The target is the small ribosomal subunit protein bS6 from an unclassified Chloroflexota, and the sequence used may be a single domain of it. The site is a face of its beta sheet and the adjoining loops, where nonpolar and aromatic side chains lie among charged ones. The binder is a 94-residue minibinder.

Target sequence: MRDYEMMYILSPELGDENYPASVERINSLITRLGGELGEINQTSPWGKRRLAYPIGKFNDGYYVVTTLKLDPGQTGELERSLRLNEEVLRHLLVSQEKD

Starting design: QPRLRFRVAFSAEFEGIAYNVFVYRDLRAGRDHVLIDSPYALTIISVPGGRSIEDVTADELFSGRVRSSSGHRLSRETLRFIHREALRRLRAQQ

The two are predicted to dock like this:
């Protein structure tokens, strides 16, 4: 298990009431892959923000930053699942390194 | 236990390109990160040496560890601009 940080932007079509459910579906994916969730930062200053540039037809998005532990062998499946998730406009998964 | 501490977020434009920038500290790793959302990529730059963004030069930040969603690299000039803007906003909080 290694430490990761994941940043993702969710579609504004979800709306303020429904985007937490999308976050929970992504959290469940992580735990289903044997991962351990850390902090999930989905409210101000994260959360709904105007995009600096449009992504397709969207001018807003929900920014989420999550820390997690995951087997490096499972990162490929996590990234594939996020690429296929139409609610996820962008994502970046990074390993956390110590200096 | 707490892991990430938000420091500053802002939008800024340089040479016609708009950026959303987030500076936050990873308290466990003891370093700042800069999340930069641009039309080309979602990019994270880790400040080297367990230091804060105000304690490094733009060149040191440019030489930091960069992870990007698309392989697009920010130019040195763009990063120098973002670094200066982040410092200005952090100073305004004091």
């Amino acid at each position: 298990m290694r430490d990761y940080e994941m940043m993702y932007i969710l579609s504004p079509e979800l709306g303020d009431e429904n985007y937490p459910a999308s976050v929970e579906r992504i959290n469940s994916l992580i735990t289903r892959l044997g991962g351990e969730l850390g902090e999930i930062n989905q409210t101000s200053p994260w959360g709904k923000r105007r995009l600096a540039y449009p992504i397709g037809k969207f001018n807003d998005g929900y920014y989420v930053v999550t820390t997690l532990k995951l087997d490096p062998g499972q990162t490929g499946e996590l990234e594939r699942s996020l690429r296929l998730n139409e609610e996820v406009l962008r994502h970046l998964l990074v390993s956390q390194e110590k200096d | 236990q707490p892991r990430l501490r938000f420091r500053v977020a802002f939008s800024a434009e340089f040479e016609g390109i708009a950026y959303n920038v987030f500076v936050y500290r990873d308290l466990r790793a003891g370093r700042d990160h800069v999340l930069i959302d641009s039309p080309y990529a979602l990019t994270i730059i880790s400040v080297p040496g367990g230091r804060s963004i105000e304690d490094v030069t733009a060149d040191e930040l440019f030489s930091g560890r960069v992870r990007s969603s698309s392989g697009h690299r920010l130019s040195r000039e763009t990063l120098r601009f973002i670094h200066r803007e982040a410092l200005r906003r952090l100073r305004a909080q004091q």

Every structure described here, and every gain, loss or absence of effect, is a computational estimate rather than a measurement. Each trial makes one or more replacements in the working design, the best binder so far, and is compared with it.

## Trial 1: R65Q

Binder R65, on strand 5, lies against target E97 and forms a salt bridge with it. With glutamine here, predicted binding is about the same. Q65 has no lasting contact with the target, which suggests that the ion pair contributes little, as is common when water can compete for the charges. R65 stays.

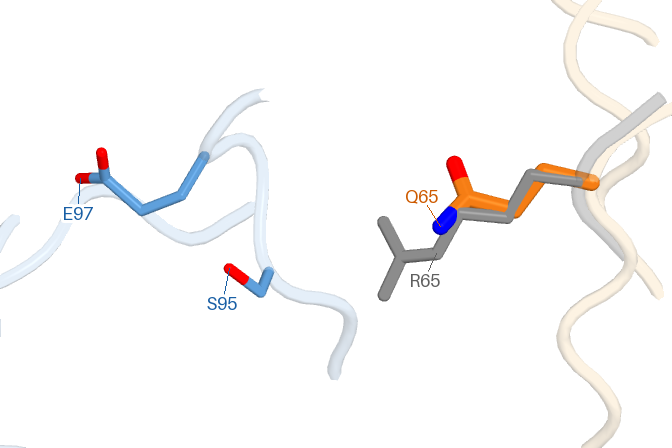
R65Q beside target S95 and E97, with the old side chain in gray, the new one in orange and target residues in blue. Each close-up shows one of several predicted models, with close polar atoms joined by dashes; the text counts only contacts that most of the models share.

## Trial 2: A9V

On binder strand 1, A9 only grazes target R49. Valine leaves the modelled interface essentially level and is not kept. The larger side chain does reach R49, but contact with a flexible arginine may be worth little.

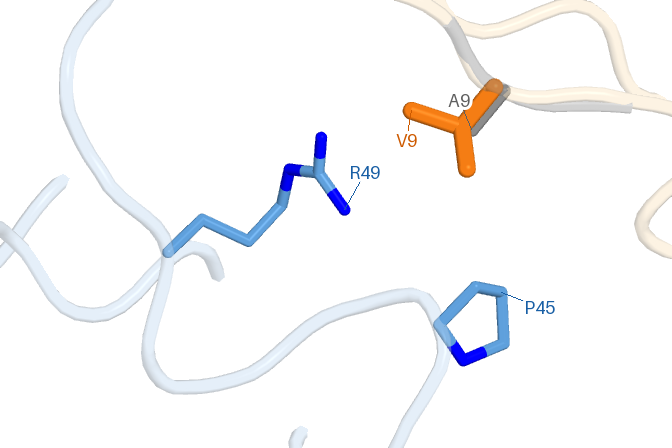
A9V with target P45 and R49.

## Trial 3: F22I + R28Y + P39V

Binder F22, on strand 2, sits against target W46, R49 and Y63. In the binder's loops, R28 pairs with target D3 close to the like charge of target K69, while P39 rests on target Y53 and makes a backbone hydrogen bond to target R90. Predicted binding is weaker, and the set is dropped.

I22 reaches only W46, Y28 finds no steady partner, and V39 keeps proline's contacts. Isoleucine probably cannot span the patch that the flat phenyl ring covers, though the lost salt bridge could also be responsible.

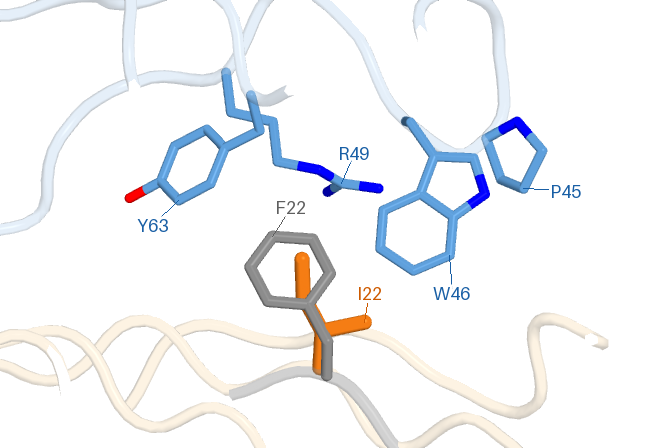
F22I among target P45, W46, R49 and Y63.

## Trial 4: P39R

This replacement changes only the binder's loop residue P39, which meets target Y53 and bonds through its backbone to target R90. The modelled interface improves, and P39R enters the working design.

R39 makes the same contacts, so they do not explain the gain. Arginine may lie well against the tyrosine ring, or the loop may settle more easily without proline's constraint.

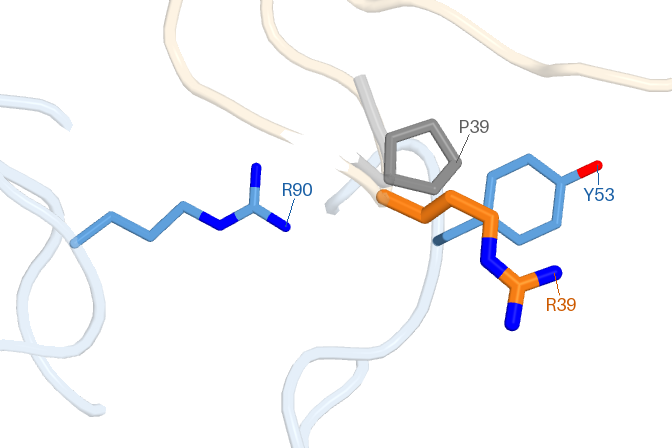
P39R next to target Y53 and R90.

## Trial 5: R31H

Binder R31, on strand 3, donates a hydrogen bond to the backbone of target E97. Histidine makes little difference to predicted binding, so R31 remains. The shorter side chain holds no steady contact. As in trial 1, a polar link near the target's C-terminus appears dispensable.

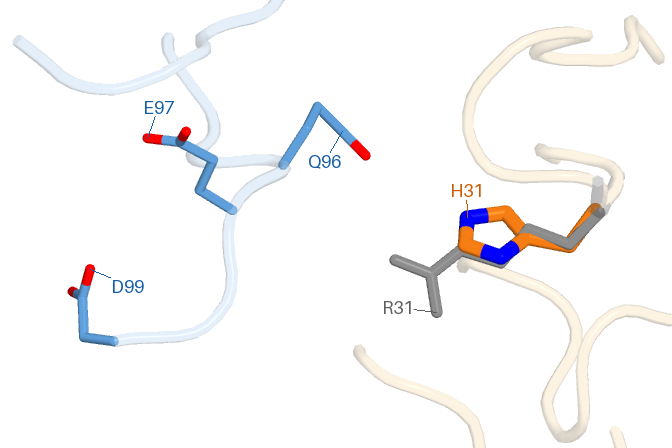
R31H near target Q96, E97 and D99.

## Trial 6: D26E

On binder strand 2, D26 sits close to another negative charge, target E5. When it is lengthened to glutamate, the modelled interface deteriorates, and D26 is retained.

E26 leaves E5 and lies against target Q96. The binder's N-terminus also rearranges: Q1 meets target K69, P2 meets target D3 and T67, and R3 loses its backbone hydrogen bond to target E39. Losing that bond may outweigh both the new contacts and the relief of repulsion.

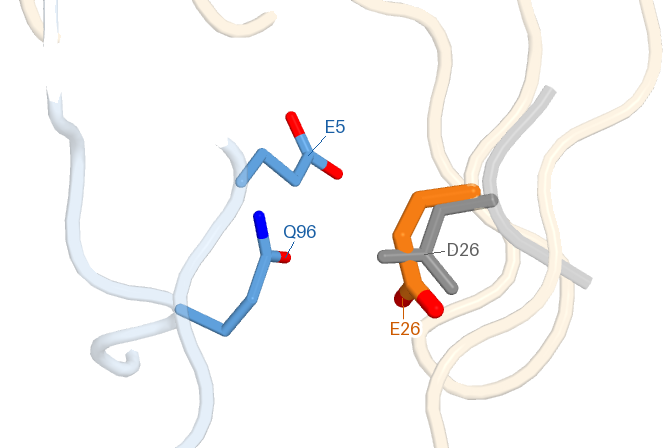
D26E with target E5 and Q96.

## Trial 7: S38F

Binder S38, on strand 3, holds target R90 through a backbone hydrogen bond. Predicted binding hardly changes with phenylalanine. F38 keeps the bond and its ring adds no contact, consistent with a position that works through its main chain. The working design keeps serine.

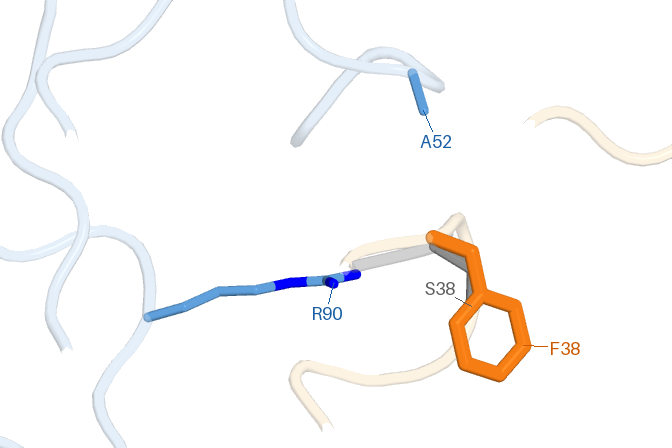
S38F beside target A52 and R90.

## Trial 8: A9L + G16S + Y24E

Binder A9 is just within reach of target R49, and loop residue G16 has no steady partner. Binder Y24, on strand 2, lies against target E5 and W46 and hydrogen-bonds to E5. Together the replacements give weaker predicted binding and are discarded.

L9 reaches R49, S16 stays unengaged, and binder F22 picks up target M7. E24 loses the tyrosine's contacts and brings a negative charge close to E5. Trading a hydrogen bond and an aromatic contact for repulsion is the likeliest cause, although Y24E is not tested alone.

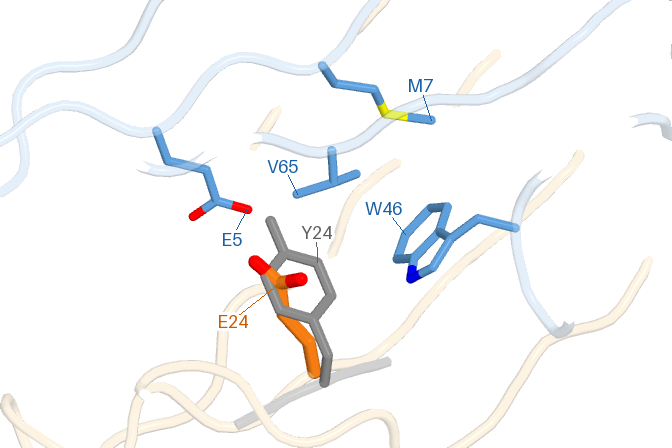
Y24E among target E5, M7, W46 and V65.

## Trial 9: R67Q

Binder R67, on strand 5, leans on target V94 and hydrogen-bonds to the backbone of target S95. The modelled interface is about as good with glutamine. Q67 reproduces these contacts, so they do not seem to need a positive charge. The replacement is not carried forward.

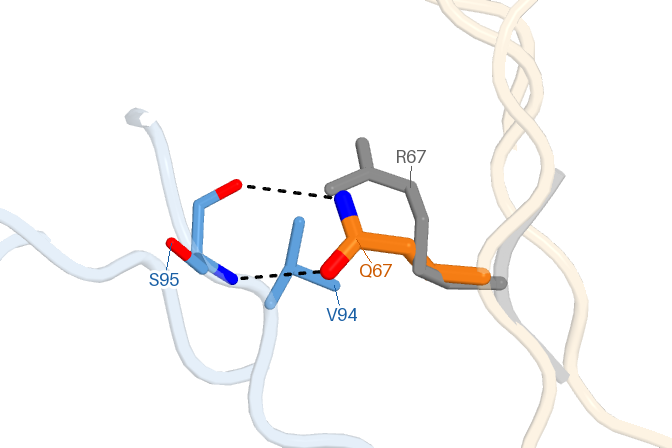
R67Q against target V94 and S95.

## Trial 10: R3K

In the binder's N-terminal loop, R3 forms a salt bridge with target D3, lies along target E39 and makes a backbone hydrogen bond to it. Lysine preserves the charge, yet predicted binding is weaker, so R3 stays.

K3 merely brushes E39, with neither the salt bridge nor the backbone bond. Arginine's longer reach and broad guanidinium group may be what holds this segment in place. The same backbone bond disappears in trial 6, which supports its importance.

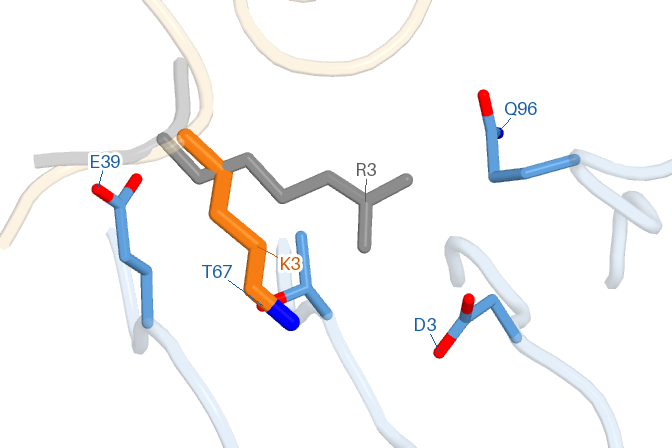
R3K with target D3, E39, T67 and Q96.

## Trial 11: I44L

Binder I44, on strand 4, contacts the nonpolar target residues L92 and V94. Predicted binding is stronger with leucine, and I44L joins the working design.

L44 keeps V94 and meets target M7 in place of L92. Leucine is the same size as isoleucine but branches farther from the backbone, so the gain probably reflects a better fit to this hydrophobic patch.

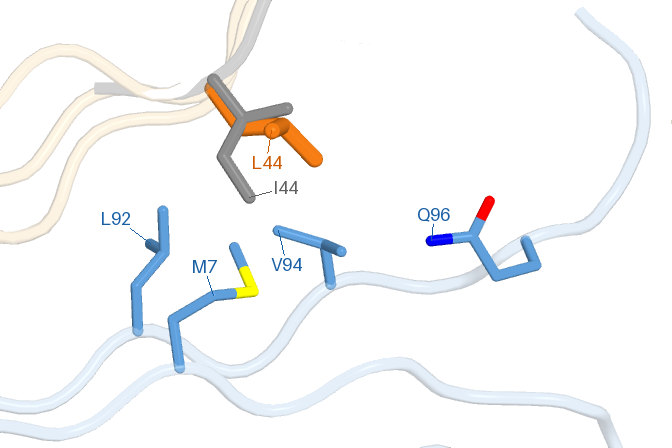
I44L among target M7, L92, V94 and Q96.

## Trial 12: R5K

R5, on binder strand 1, has no persistent contact with the target. Lysine has no clear effect on predicted binding and is not adopted. K5 is equally unengaged. Binder R3 slips off target T67 and binder L42 off target H91, apparently at little cost.

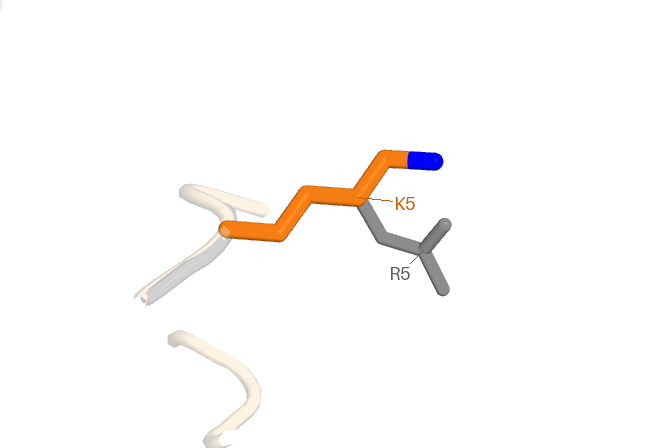
R5K, with no target residue near enough to be drawn.

## Trial 13: N20F + S38I + Y40Q

Binder N20, on strand 2, touches target A52 and hydrogen-bonds to target Y63 and the backbone of target R50. Binder S38 here makes backbone hydrogen bonds to target Y53 and R90, and the binder's loop residue Y40 skims R90. The modelled interface deteriorates sharply, and none of the replacements is kept.

F20 lies against target R49, L51 and Y63 but cannot supply asparagine's hydrogen bonds. I38 loses the backbone bonds and, like Q40, only grazes R90. Binder A18 leaves A52 and binder D37 leaves Y53, while binder L42 gains target I9. A bulky ring in a snug polar site may displace the target loop. Position 38 tolerates phenylalanine, but beta-branched isoleucine could behave differently, so the cause remains unassigned.

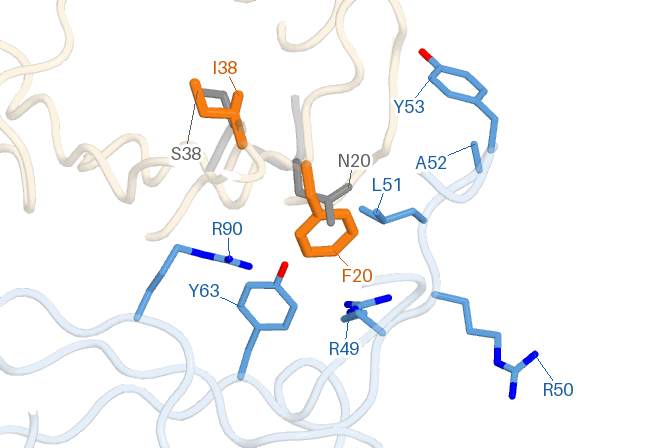
N20F and S38I with target R49, R50, L51, A52, Y53, Y63 and R90.

## Trial 14: R67N

In the working design, binder R67 rests on target V94. Shortening it to asparagine leaves predicted binding much as it is, and R67 remains. N67 still touches V94. Taken with R67Q, this suggests that polar side chains of various lengths can serve here.

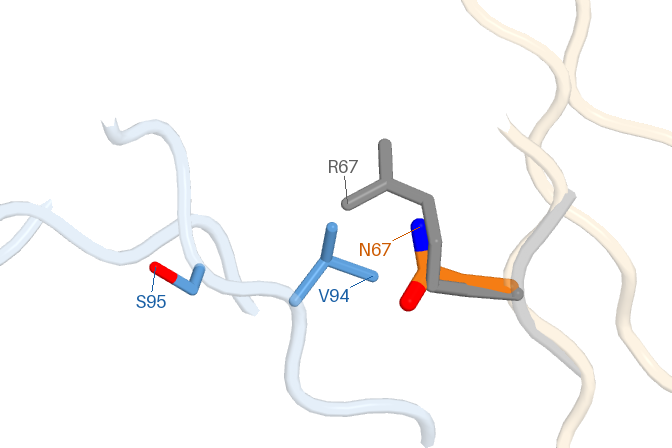
R67N beside target V94 and S95.

## Trial 15: L4Y + H33F + L44F

Binder L4, on strand 1, sits on target T67 and makes a backbone hydrogen bond to target E39. Binder H33, on strand 3, has only glancing contact with target E5 and Q96, and binder L44 covers target M7 and V94. The combination weakens predicted binding and is set aside.

Y4 keeps leucine's contacts, adds packing with target E5 and V65, and hydrogen-bonds to E5 and Q96. F33 just brushes E5, and F44 retains M7 and V94. Binder D26 is no longer close to E5, and binder R65 loses a hydrogen bond to the backbone of target E97. These contacts do not readily explain the decline, though the larger rings may crowd the interface.

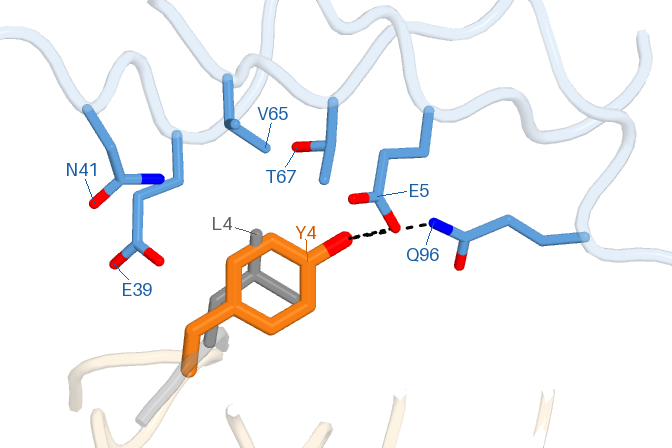
L4Y among target E5, E39, N41, V65, T67 and Q96.

## Trial 16: F6I + A41G + S69A

Binder F6, on strand 1, rests against target P45. In the binder's loops, A41 lightly touches target R90, and S69 target H91 and L92. The modelled interface improves, and all three replacements pass into the working design.

I6 keeps P45, which binder A9 now reaches too, while G41 and A69 remain marginal contacts. Binder D37 and S38 lose their links to target Y53, so these appear not to be essential. A smaller residue at position 6 may let strand 1 settle closer, or glycine may relax its loop, but no single replacement can be credited.

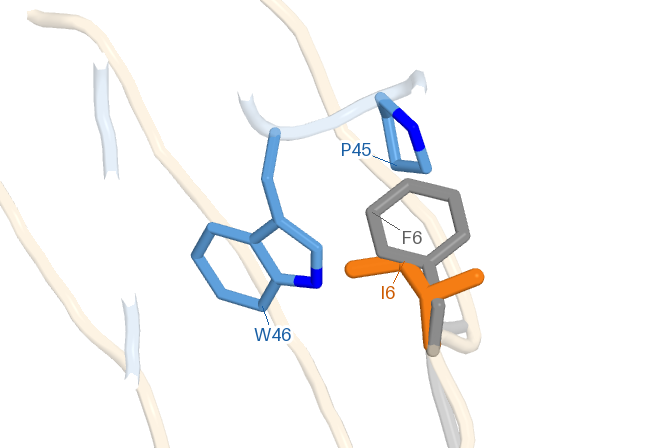
F6I next to target P45 and W46.

## Trial 17: P2S

P2, in the binder's N-terminal loop, makes only faint contact with target E39. With serine, predicted binding is effectively unchanged, and proline stays. S2 forms a hydrogen bond to E39, but at a mobile chain end this may do little more than replace a bond to water.

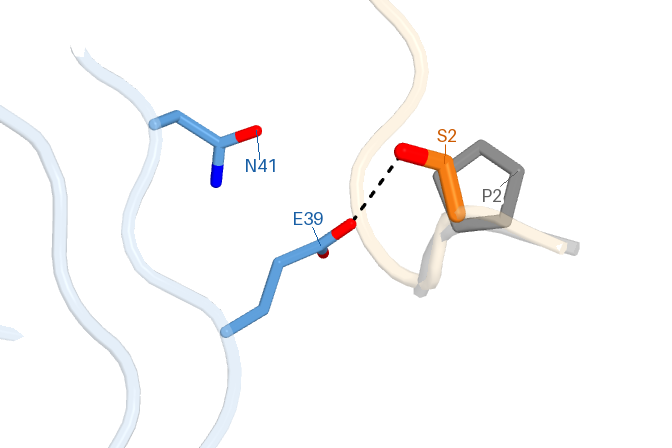
P2S near target E39 and N41.

## The final design

The best design is the one from trial 16, carrying F6I + P39R + A41G + I44L + S69A. Its predicted binding is far stronger than that of the starting design, and its interface is modelled with confidence.

Final sequence: QPRLRIRVAFSAEFEGIAYNVFVYRDLRAGRDHVLIDSRYGLTLISVPGGRSIEDVTADELFSGRVRSASGHRLSRETLRFIHREALRRLRAQQ

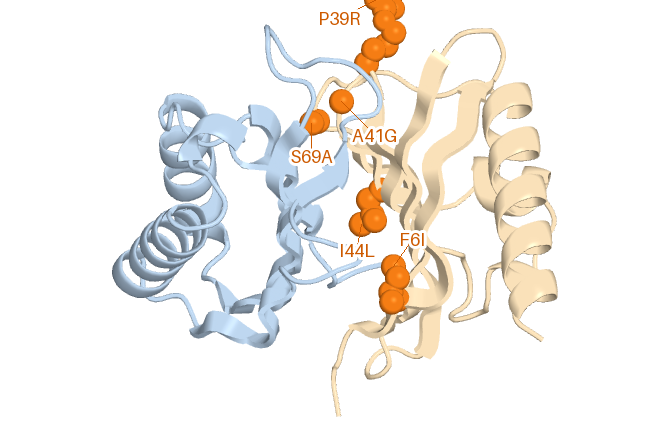
The final complex, with the target in pale blue, the binder in pale orange and the side chains that differ from the start as orange spheres.

## What this target wants from a binder

The predictions favor a nonpolar core of fitted, moderately sized side chains. Binder L35, L42 and L44 together cover target M7, W46, L92 and V94, with leucine preferred to isoleucine at 44. Aromatic binder residues F22 and Y24 meet target W46, and binder I6 and A9 meet target P45. The support for the residues at 6, 22 and 24, and for small ones at 41 and 69, comes only from combined replacements.

Around that core, the predictions favor arginine at binder position 39, against target Y53, and at position 3, where it joins binder L4 in backbone bonding to target E39. The best model also retains short polar side chains: binder N20 bonds to target R50 and Y63, and binder D37 to target Y63 and R90. Binder positions 2, 5, 31, 65 and 67 tolerate the polar replacements tried.

The models argue against R3K and D26E, conservative as they look. Less directly, they also disfavor giving up the ring at 22 along with the charge at 28, placing an acid at 24 beside target E5, and putting bulky rings at 20 or at 4, 33 and 44 together. Added contacts alone do not reliably strengthen predicted binding, and shape and backbone placement appear to matter more.